Fitting a nanobody to a Streptomyces helicase associated domain

The surface this nanobody covers has two parts: a helical face where leucines and a glycine lie among charged and polar side chains, and a neighboring loop with backbone groups available for hydrogen bonding. Both belong to a helicase associated domain-containing protein from the Streptomyces griseus group.

The target sequence, possibly one domain of that protein: QAFERGLGALAQWVEREGADRPVPRGAVVQVAVDGEAEPVPVRLGVWISNTKARKDRLNTDQLTSLAKLGMAWAGPASAIATVPARHALQPAPPKKTHRSSV

The starting nanobody, 122 residues long: QVQLQESGGGSVQAGGSLKLSCAASGRTFSRYTIGWFRQAPGQDREFVATILRAGVTFYADSVKGRFTISRDNAKNTGYLQMNSLKPEDTAVYYCAAMRGYRGIGAGAYDYWGQGTQVTVSS

Here is the predicted structure of the unmutated complex.
């Protein structure tokens, strides 16, 4: 499926459930697509797993969009190595030090 | 409830630029996903671009790299910057809004403007 359809399904789920709730592996989201009268199901949990596994194929804009929607693995390296984050980072501007977590 | 009004349409030669505005009435503009659609004569309305509350954007393949959607929540206004315009971009452009993102399809959008004409001549 096109990256945009999966990202849109994630956005829809986050707006409904909140960015701090993990996406279940079996999650399916019904999304409205161009040219279709009925929503199309997206297997969001599977899409996330596949997209994470292929992270190296993603450009900076794609990673930024995923991080804005709560996918910590897509965020800046500071989200990974920096263990001590209590933290950390808060939603606001994507720049610089702060970003999320607890 | 939100009402939308487009502006900024007009005629331009190929290669030119236009910036469309979508003025919204209401204090809750920031809670809406804003989309742009277009319809050329004899064709179905097609998706152009959307910008979500979180600032995530999506574009139709036909406009990627040329169009930029943005929003200014303090002014209750969405924008579509259209660069490198081609005759095939000629259409009536519609602004649309929905509460909570449900996909790029036109059927997900609850509120629609009346449209603004964009004409690109070679």

Every structure and binding outcome here is a computed prediction, not a measurement. Numbering runs sequentially along each chain, without an antibody scheme.

At the start, V56 and F58 in the binder's CDR2 loop rest on the helical face. Its CDR3 loop runs from there to the target loop at A32, V33 and D34. From the binder's framework, F47 meets target D34 and K64 forms a salt bridge with target E4. Each design makes one edit to the baseline, meaning the best design so far.

The first design is R99L, in CDR3, and against the starting nanobody its computed effect on binding is positive. Neither arginine nor leucine keeps a steady contact with the target, so the contacts do not explain the gain. L99 joins the baseline.

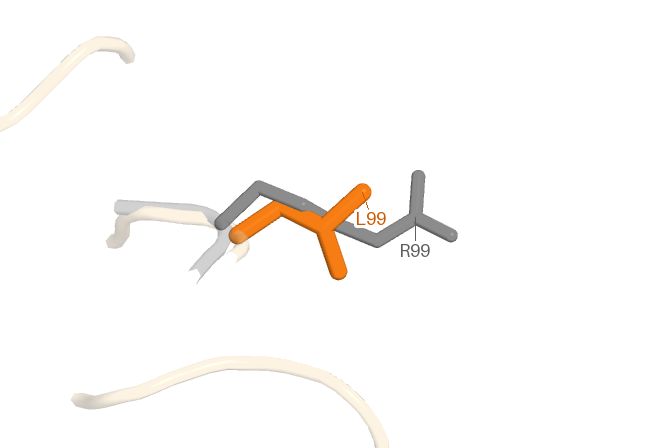
R99L, with the old side chain gray and the new one orange; target residues, blue in these close-ups, are too distant to appear here. Each close-up shows one of several predicted models, with close polar atoms joined by dashes; the text counts only contacts that most of the models share.

The binder is next changed by I104T, also in CDR3, and a large predicted enhancement follows. Both residues make a backbone-to-backbone hydrogen bond with target A32. Isoleucine simply leans on target D34, whereas threonine hydrogen bonds to its backbone. A small hydroxyl-bearing side chain probably suits this polar loop edge better than plain hydrocarbon. T104 is carried forward.

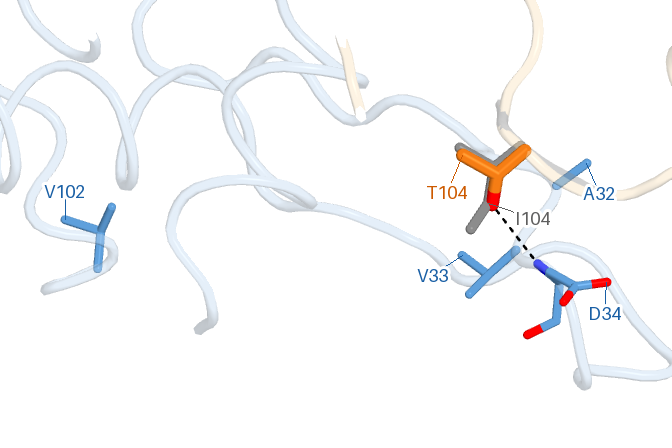
I104T beside target A32, V33, D34 and V102.

The T104N design is predicted to bind less tightly than the baseline. Asparagine keeps the backbone pairing with target A32 but loses the bond to target D34. Polarity alone seems insufficient: the longer amide may put its bonding atoms out of position. Threonine stays.

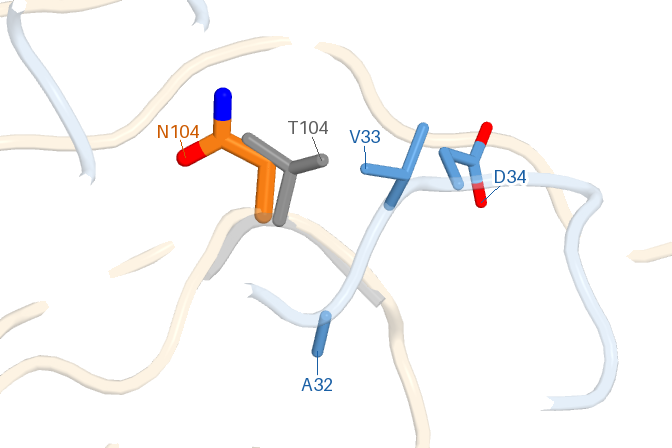
T104N with target A32, V33 and D34.

In the modeled complex, F58L in CDR2 binds less favorably than the baseline. Phenylalanine covers target E4, L7 and G8, while leucine reaches only the first two. Binder Y101 and R102 also lose their packing on target A11 and Q12, respectively. Glycine leaves a shallow spot on a helix, which a broad ring plausibly fills better.

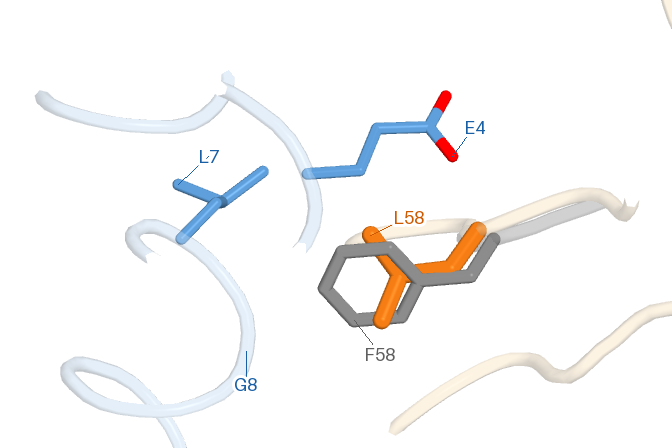
F58L with target E4, L7 and G8.

By the model's reckoning, Y59F makes about as good a binder as the baseline. This CDR2 residue only grazes target E4 with or without its hydroxyl, which suggests that the group contributes little. The baseline keeps tyrosine.

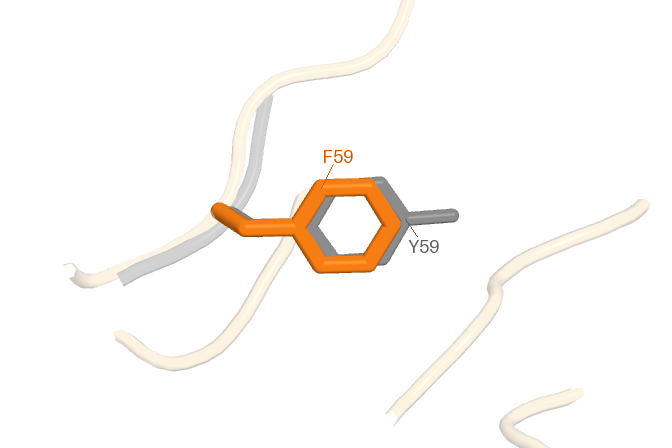
Y59F, with no target residue near enough to draw.

For G55F, in CDR2, the computed effect on binding is negative. Glycine hardly reaches target K68, and phenylalanine does no more. The ring finds no new packing, and the loop may miss glycine's backbone freedom, though the contacts cannot confirm that.

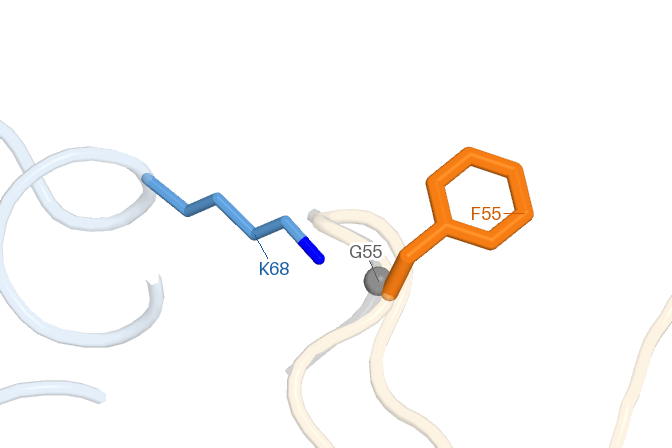
G55F near target K68.

Changing the binder by T104V impairs predicted binding. Valine has nearly the shape of threonine, with a methyl in place of the hydroxyl. It retains the backbone bond to target A32 and rests against target V33, but its side chain cannot hydrogen bond to target D34. This close comparison points to the hydroxyl as threonine's advantage.

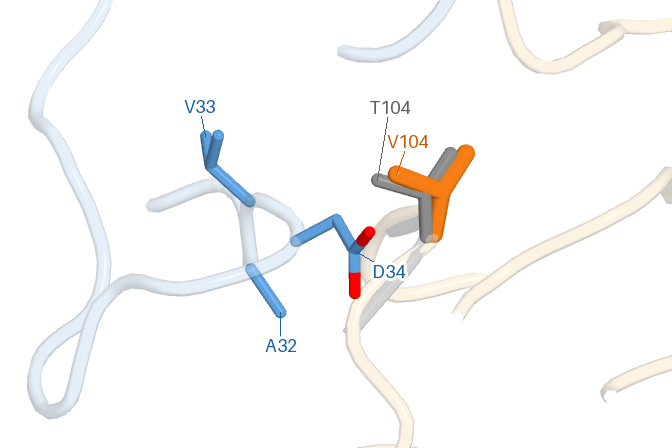
T104V alongside target A32, V33 and D34.

The R53Y design is expected to bind far less tightly than the baseline. In CDR2, arginine lies against target E15, where its flexibility and positive charge plausibly suit the acidic side chain. With tyrosine, the model cannot place the binder reliably, so the new contacts are unknown.

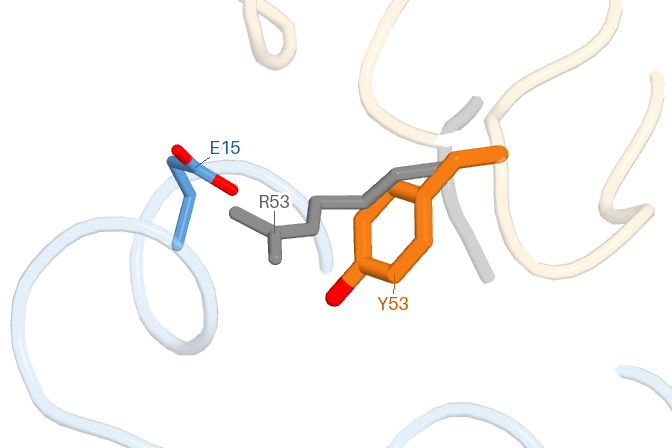
R53Y with target E15.

Modeled with the target, V56S binds far less favorably than the baseline. This CDR2 valine nestles among target L7, S65, K68 and L69, where the leucines and the lysine's carbon chain offer greasy surroundings. The serine design yields no dependable pose. A smaller, polar side chain probably leaves that hollow poorly filled.

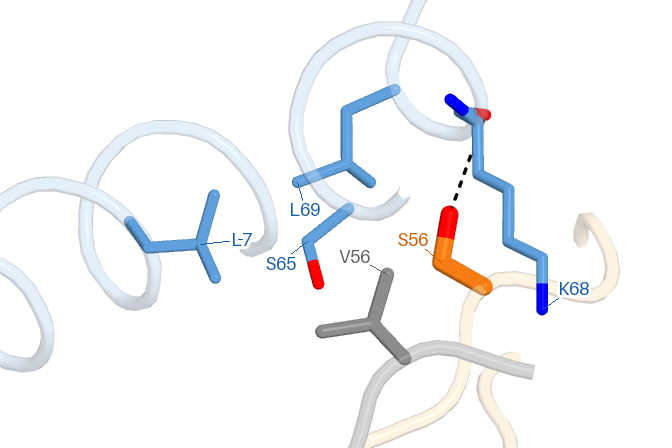
V56S among target L7, S65, K68 and L69.

The model rates R102Y, in CDR3, a much weaker binder than the baseline. Tyrosine preserves arginine's packing on target Q12 and its backbone bond with target A32, so the trouble may lie elsewhere. Binder Y101 trades its backbone hydrogen bond to target E15 for packing, and binder D61 comes close to the similarly negative target E4. A new salt bridge between binder R53 and target E15 apparently fails to compensate.

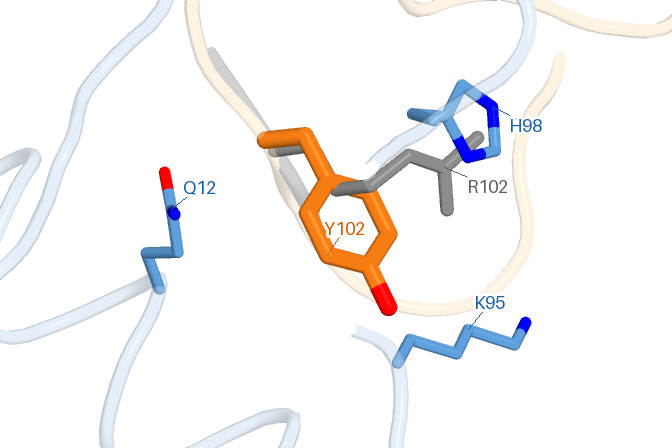
R102Y, with the old binder laid onto the new pose, near target Q12, K95 and H98.

Computed against the baseline, F58G is negative for binding. Removing the ring gives up the packing on target E4, L7 and G8, leaving only a glancing contact with target V102 at the chain's end. As with leucine, lost coverage of the helix is the likely cost.

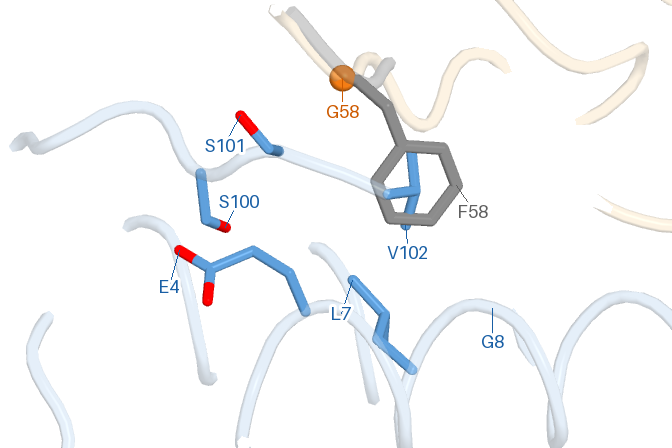
F58G with target E4, L7, G8, S100, S101 and V102.

The binder is changed by G105A in CDR3, and predicted binding improves. Glycine offers only a backbone hydrogen bond with target A32. Alanine keeps that bond and adds packing against target A32 and V33, so its methyl seems to fill a small space without disturbing the paired backbones. A105 enters the baseline alongside L99 and T104.

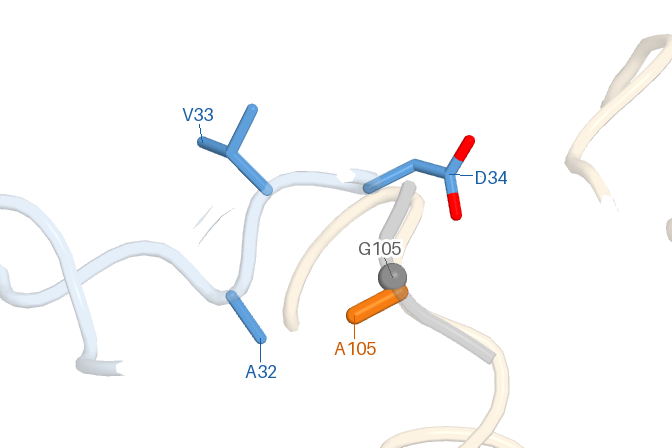
G105A beside target A32, V33 and D34.

The Y101K design is predicted to bind far less tightly than this new baseline. The CDR3 tyrosine lies over target G8 and Q12 while its backbone bonds to target E15. Lysine might look like a partner for that glutamate, but no trustworthy arrangement of the complex emerges. A flexible, charged chain is probably a poor substitute for a flat ring.

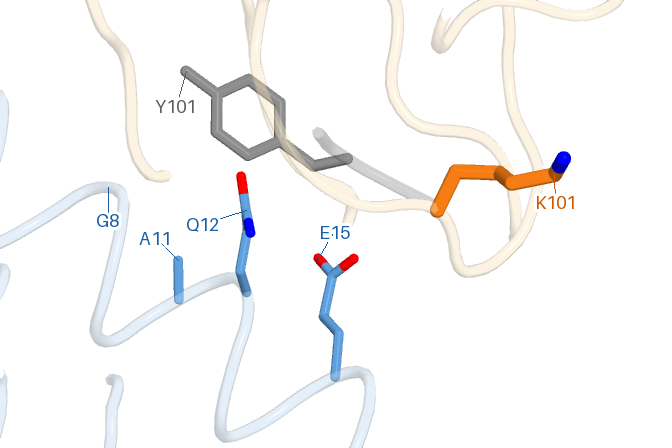
Y101K with target G8, A11, Q12 and E15.

In the calculations, R102I binds far less favorably than the baseline. Arginine touches target Q12 and pairs with the backbone of target A32, while the isoleucine design's placement is too uncertain to read. Since tyrosine also fares badly, arginine's length, flexibility or charge may matter, but these designs do not separate them.

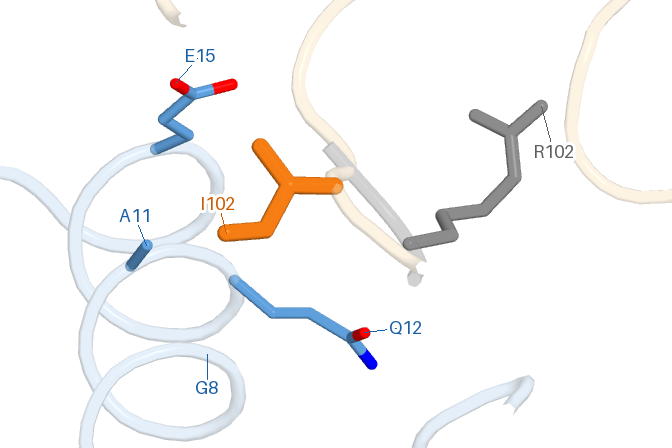
R102I, laid onto the earlier design's pose, with target G8, A11, Q12 and E15.

By the model's estimate, T104A is a much weaker binder than the baseline. Alanine keeps its own backbone bond to target A32 but loses the bond to target D34, and neighboring binder A105 loses its backbone bond to target A32. Binder L52 gains packing on target A11. Threonine's hydroxyl may therefore help hold this whole stretch in register.

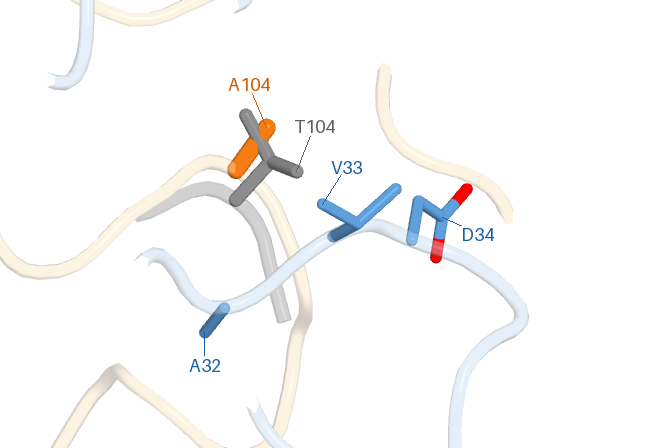
T104A next to target A32, V33 and D34.

For A54Y, in CDR2, the computed outcome is strongly negative. Alanine just brushes target K68 and L69, whereas tyrosine settles on target E15. Binder L52 gains contact with target A11 and binder R53 forms a salt bridge with target E15, but binder Y101 loses its backbone bond to that glutamate and binder D61 approaches target E4. The bulky ring seems to rearrange an already occupied area.

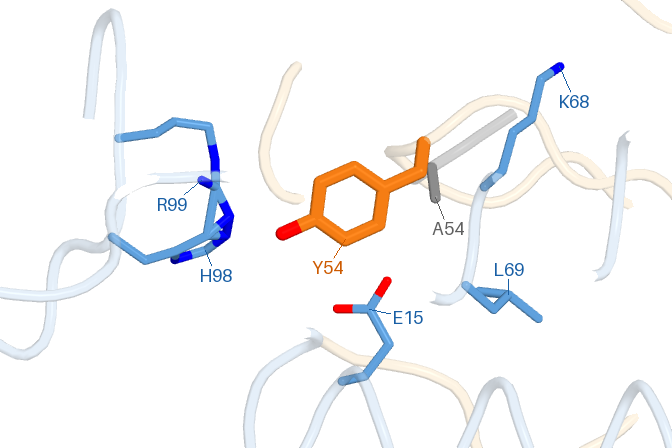
A54Y with target E15, K68, L69, H98 and R99.

The edit F58R brings a large predicted impairment. In place of the ring's contacts with target E4, L7 and G8, arginine makes a salt bridge to E4 and lies against target F3, and the binder shifts. Binder R53, G55 and Y101 find new polar contacts with target E15, K68 and E4, respectively. However, binder F47 lets go of target D34, and binder V56 leaves target L7. The new bonds apparently cannot replace the original fit.

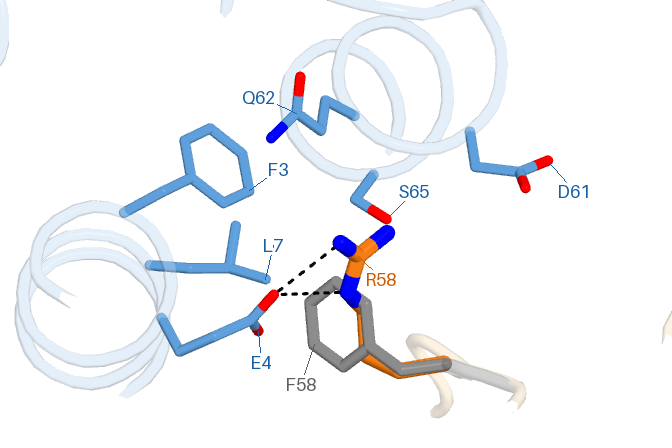
F58R, with the old binder laid onto the new pose, among target F3, E4, L7, D61, Q62 and S65.

The G100D design is expected to bind less tightly than the baseline. This CDR3 glycine only skims target E15, and aspartate puts a second negative charge beside it. Repulsion is the likely explanation, despite a new hydrogen bond from binder R53 to that glutamate's backbone.

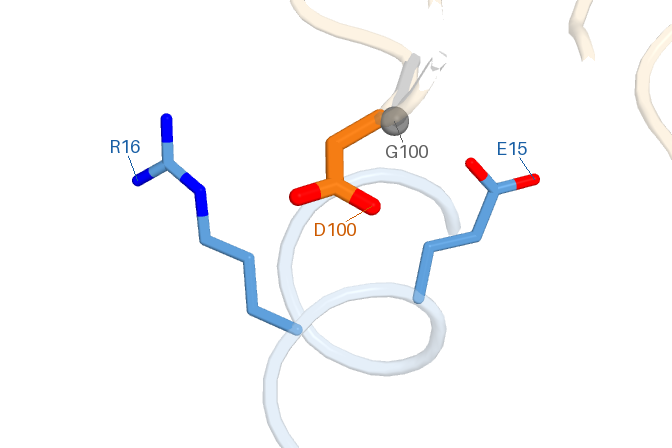
G100D near target E15 and R16.

In the modeled complex, Y101F binds less favorably than the baseline. Phenylalanine keeps the packing on target G8 and Q12 and the backbone bond to target E15, and adds contact with target A11. Binder D61 moves near the like charge of target E4, which may contribute, but the contacts do not show why the hydroxyl matters. The loss is smaller than with lysine, consistent with the ring doing much of the work.

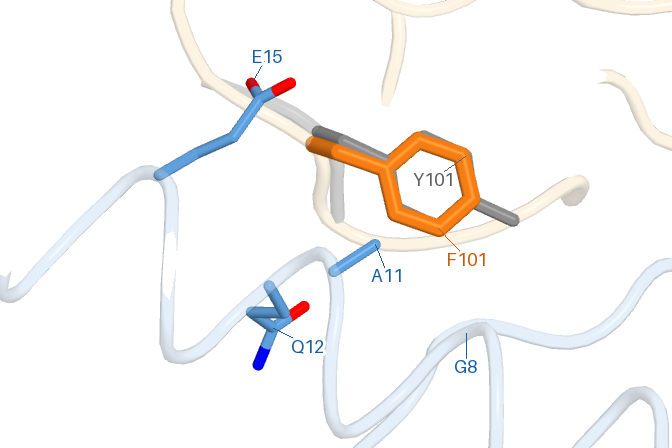
Y101F with target G8, A11, Q12 and E15.

The best design overall carries R99L, I104T and G105A. It is predicted to bind far better than the starting nanobody, and its interface is modeled with confidence.

Its sequence: QVQLQESGGGSVQAGGSLKLSCAASGRTFSRYTIGWFRQAPGQDREFVATILRAGVTFYADSVKGRFTISRDNAKNTGYLQMNSLKPEDTAVYYCAAMLGYRGTAAGAYDYWGQGTQVTVSS

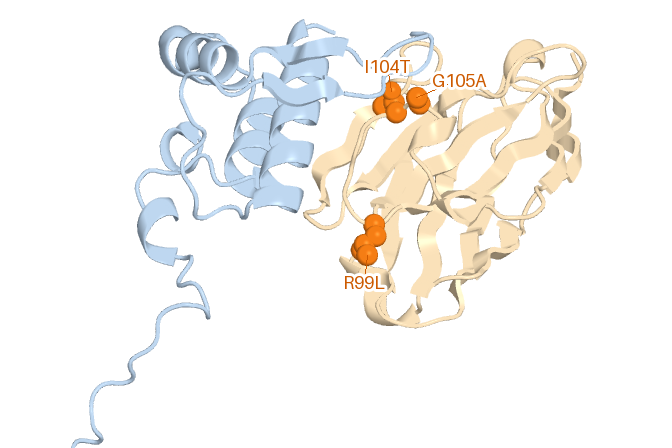
The final complex, with the target pale blue, the binder pale orange and the side chains from R99L, I104T and G105A as orange spheres.

On the target's helical face, the predictions favor close, largely nonpolar packing: valine at binder position 56 among the target's leucines, and aromatic rings around target G8, with phenylalanine at binder position 58 and tyrosine at 101. Along the target loop, they favor backbone pairing with A32, supported by small side chains. Binder T104 supplies a hydroxyl for the backbone of target D34, and binder A105 a methyl against target A32 and V33. They also favor keeping the binder's arginines at 53 and 102, and leucine at 99 for reasons the contacts leave open. Framework F47 and K64 retain their contacts in the final design but are untested.

The predictions argue against shrinking the binder's packing residues or making them charged, adding large rings at its positions 54 and 55, and bringing acidic side chains near target E15 or, more tentatively, E4. An extra salt bridge is no guarantee of progress, since the one between binder R53 and target E15 turns up in designs with much weaker predicted binding. What this target appears to want is a binder that keeps the helices covered and the backbone bonds intact, with small, well-placed groups along the loop.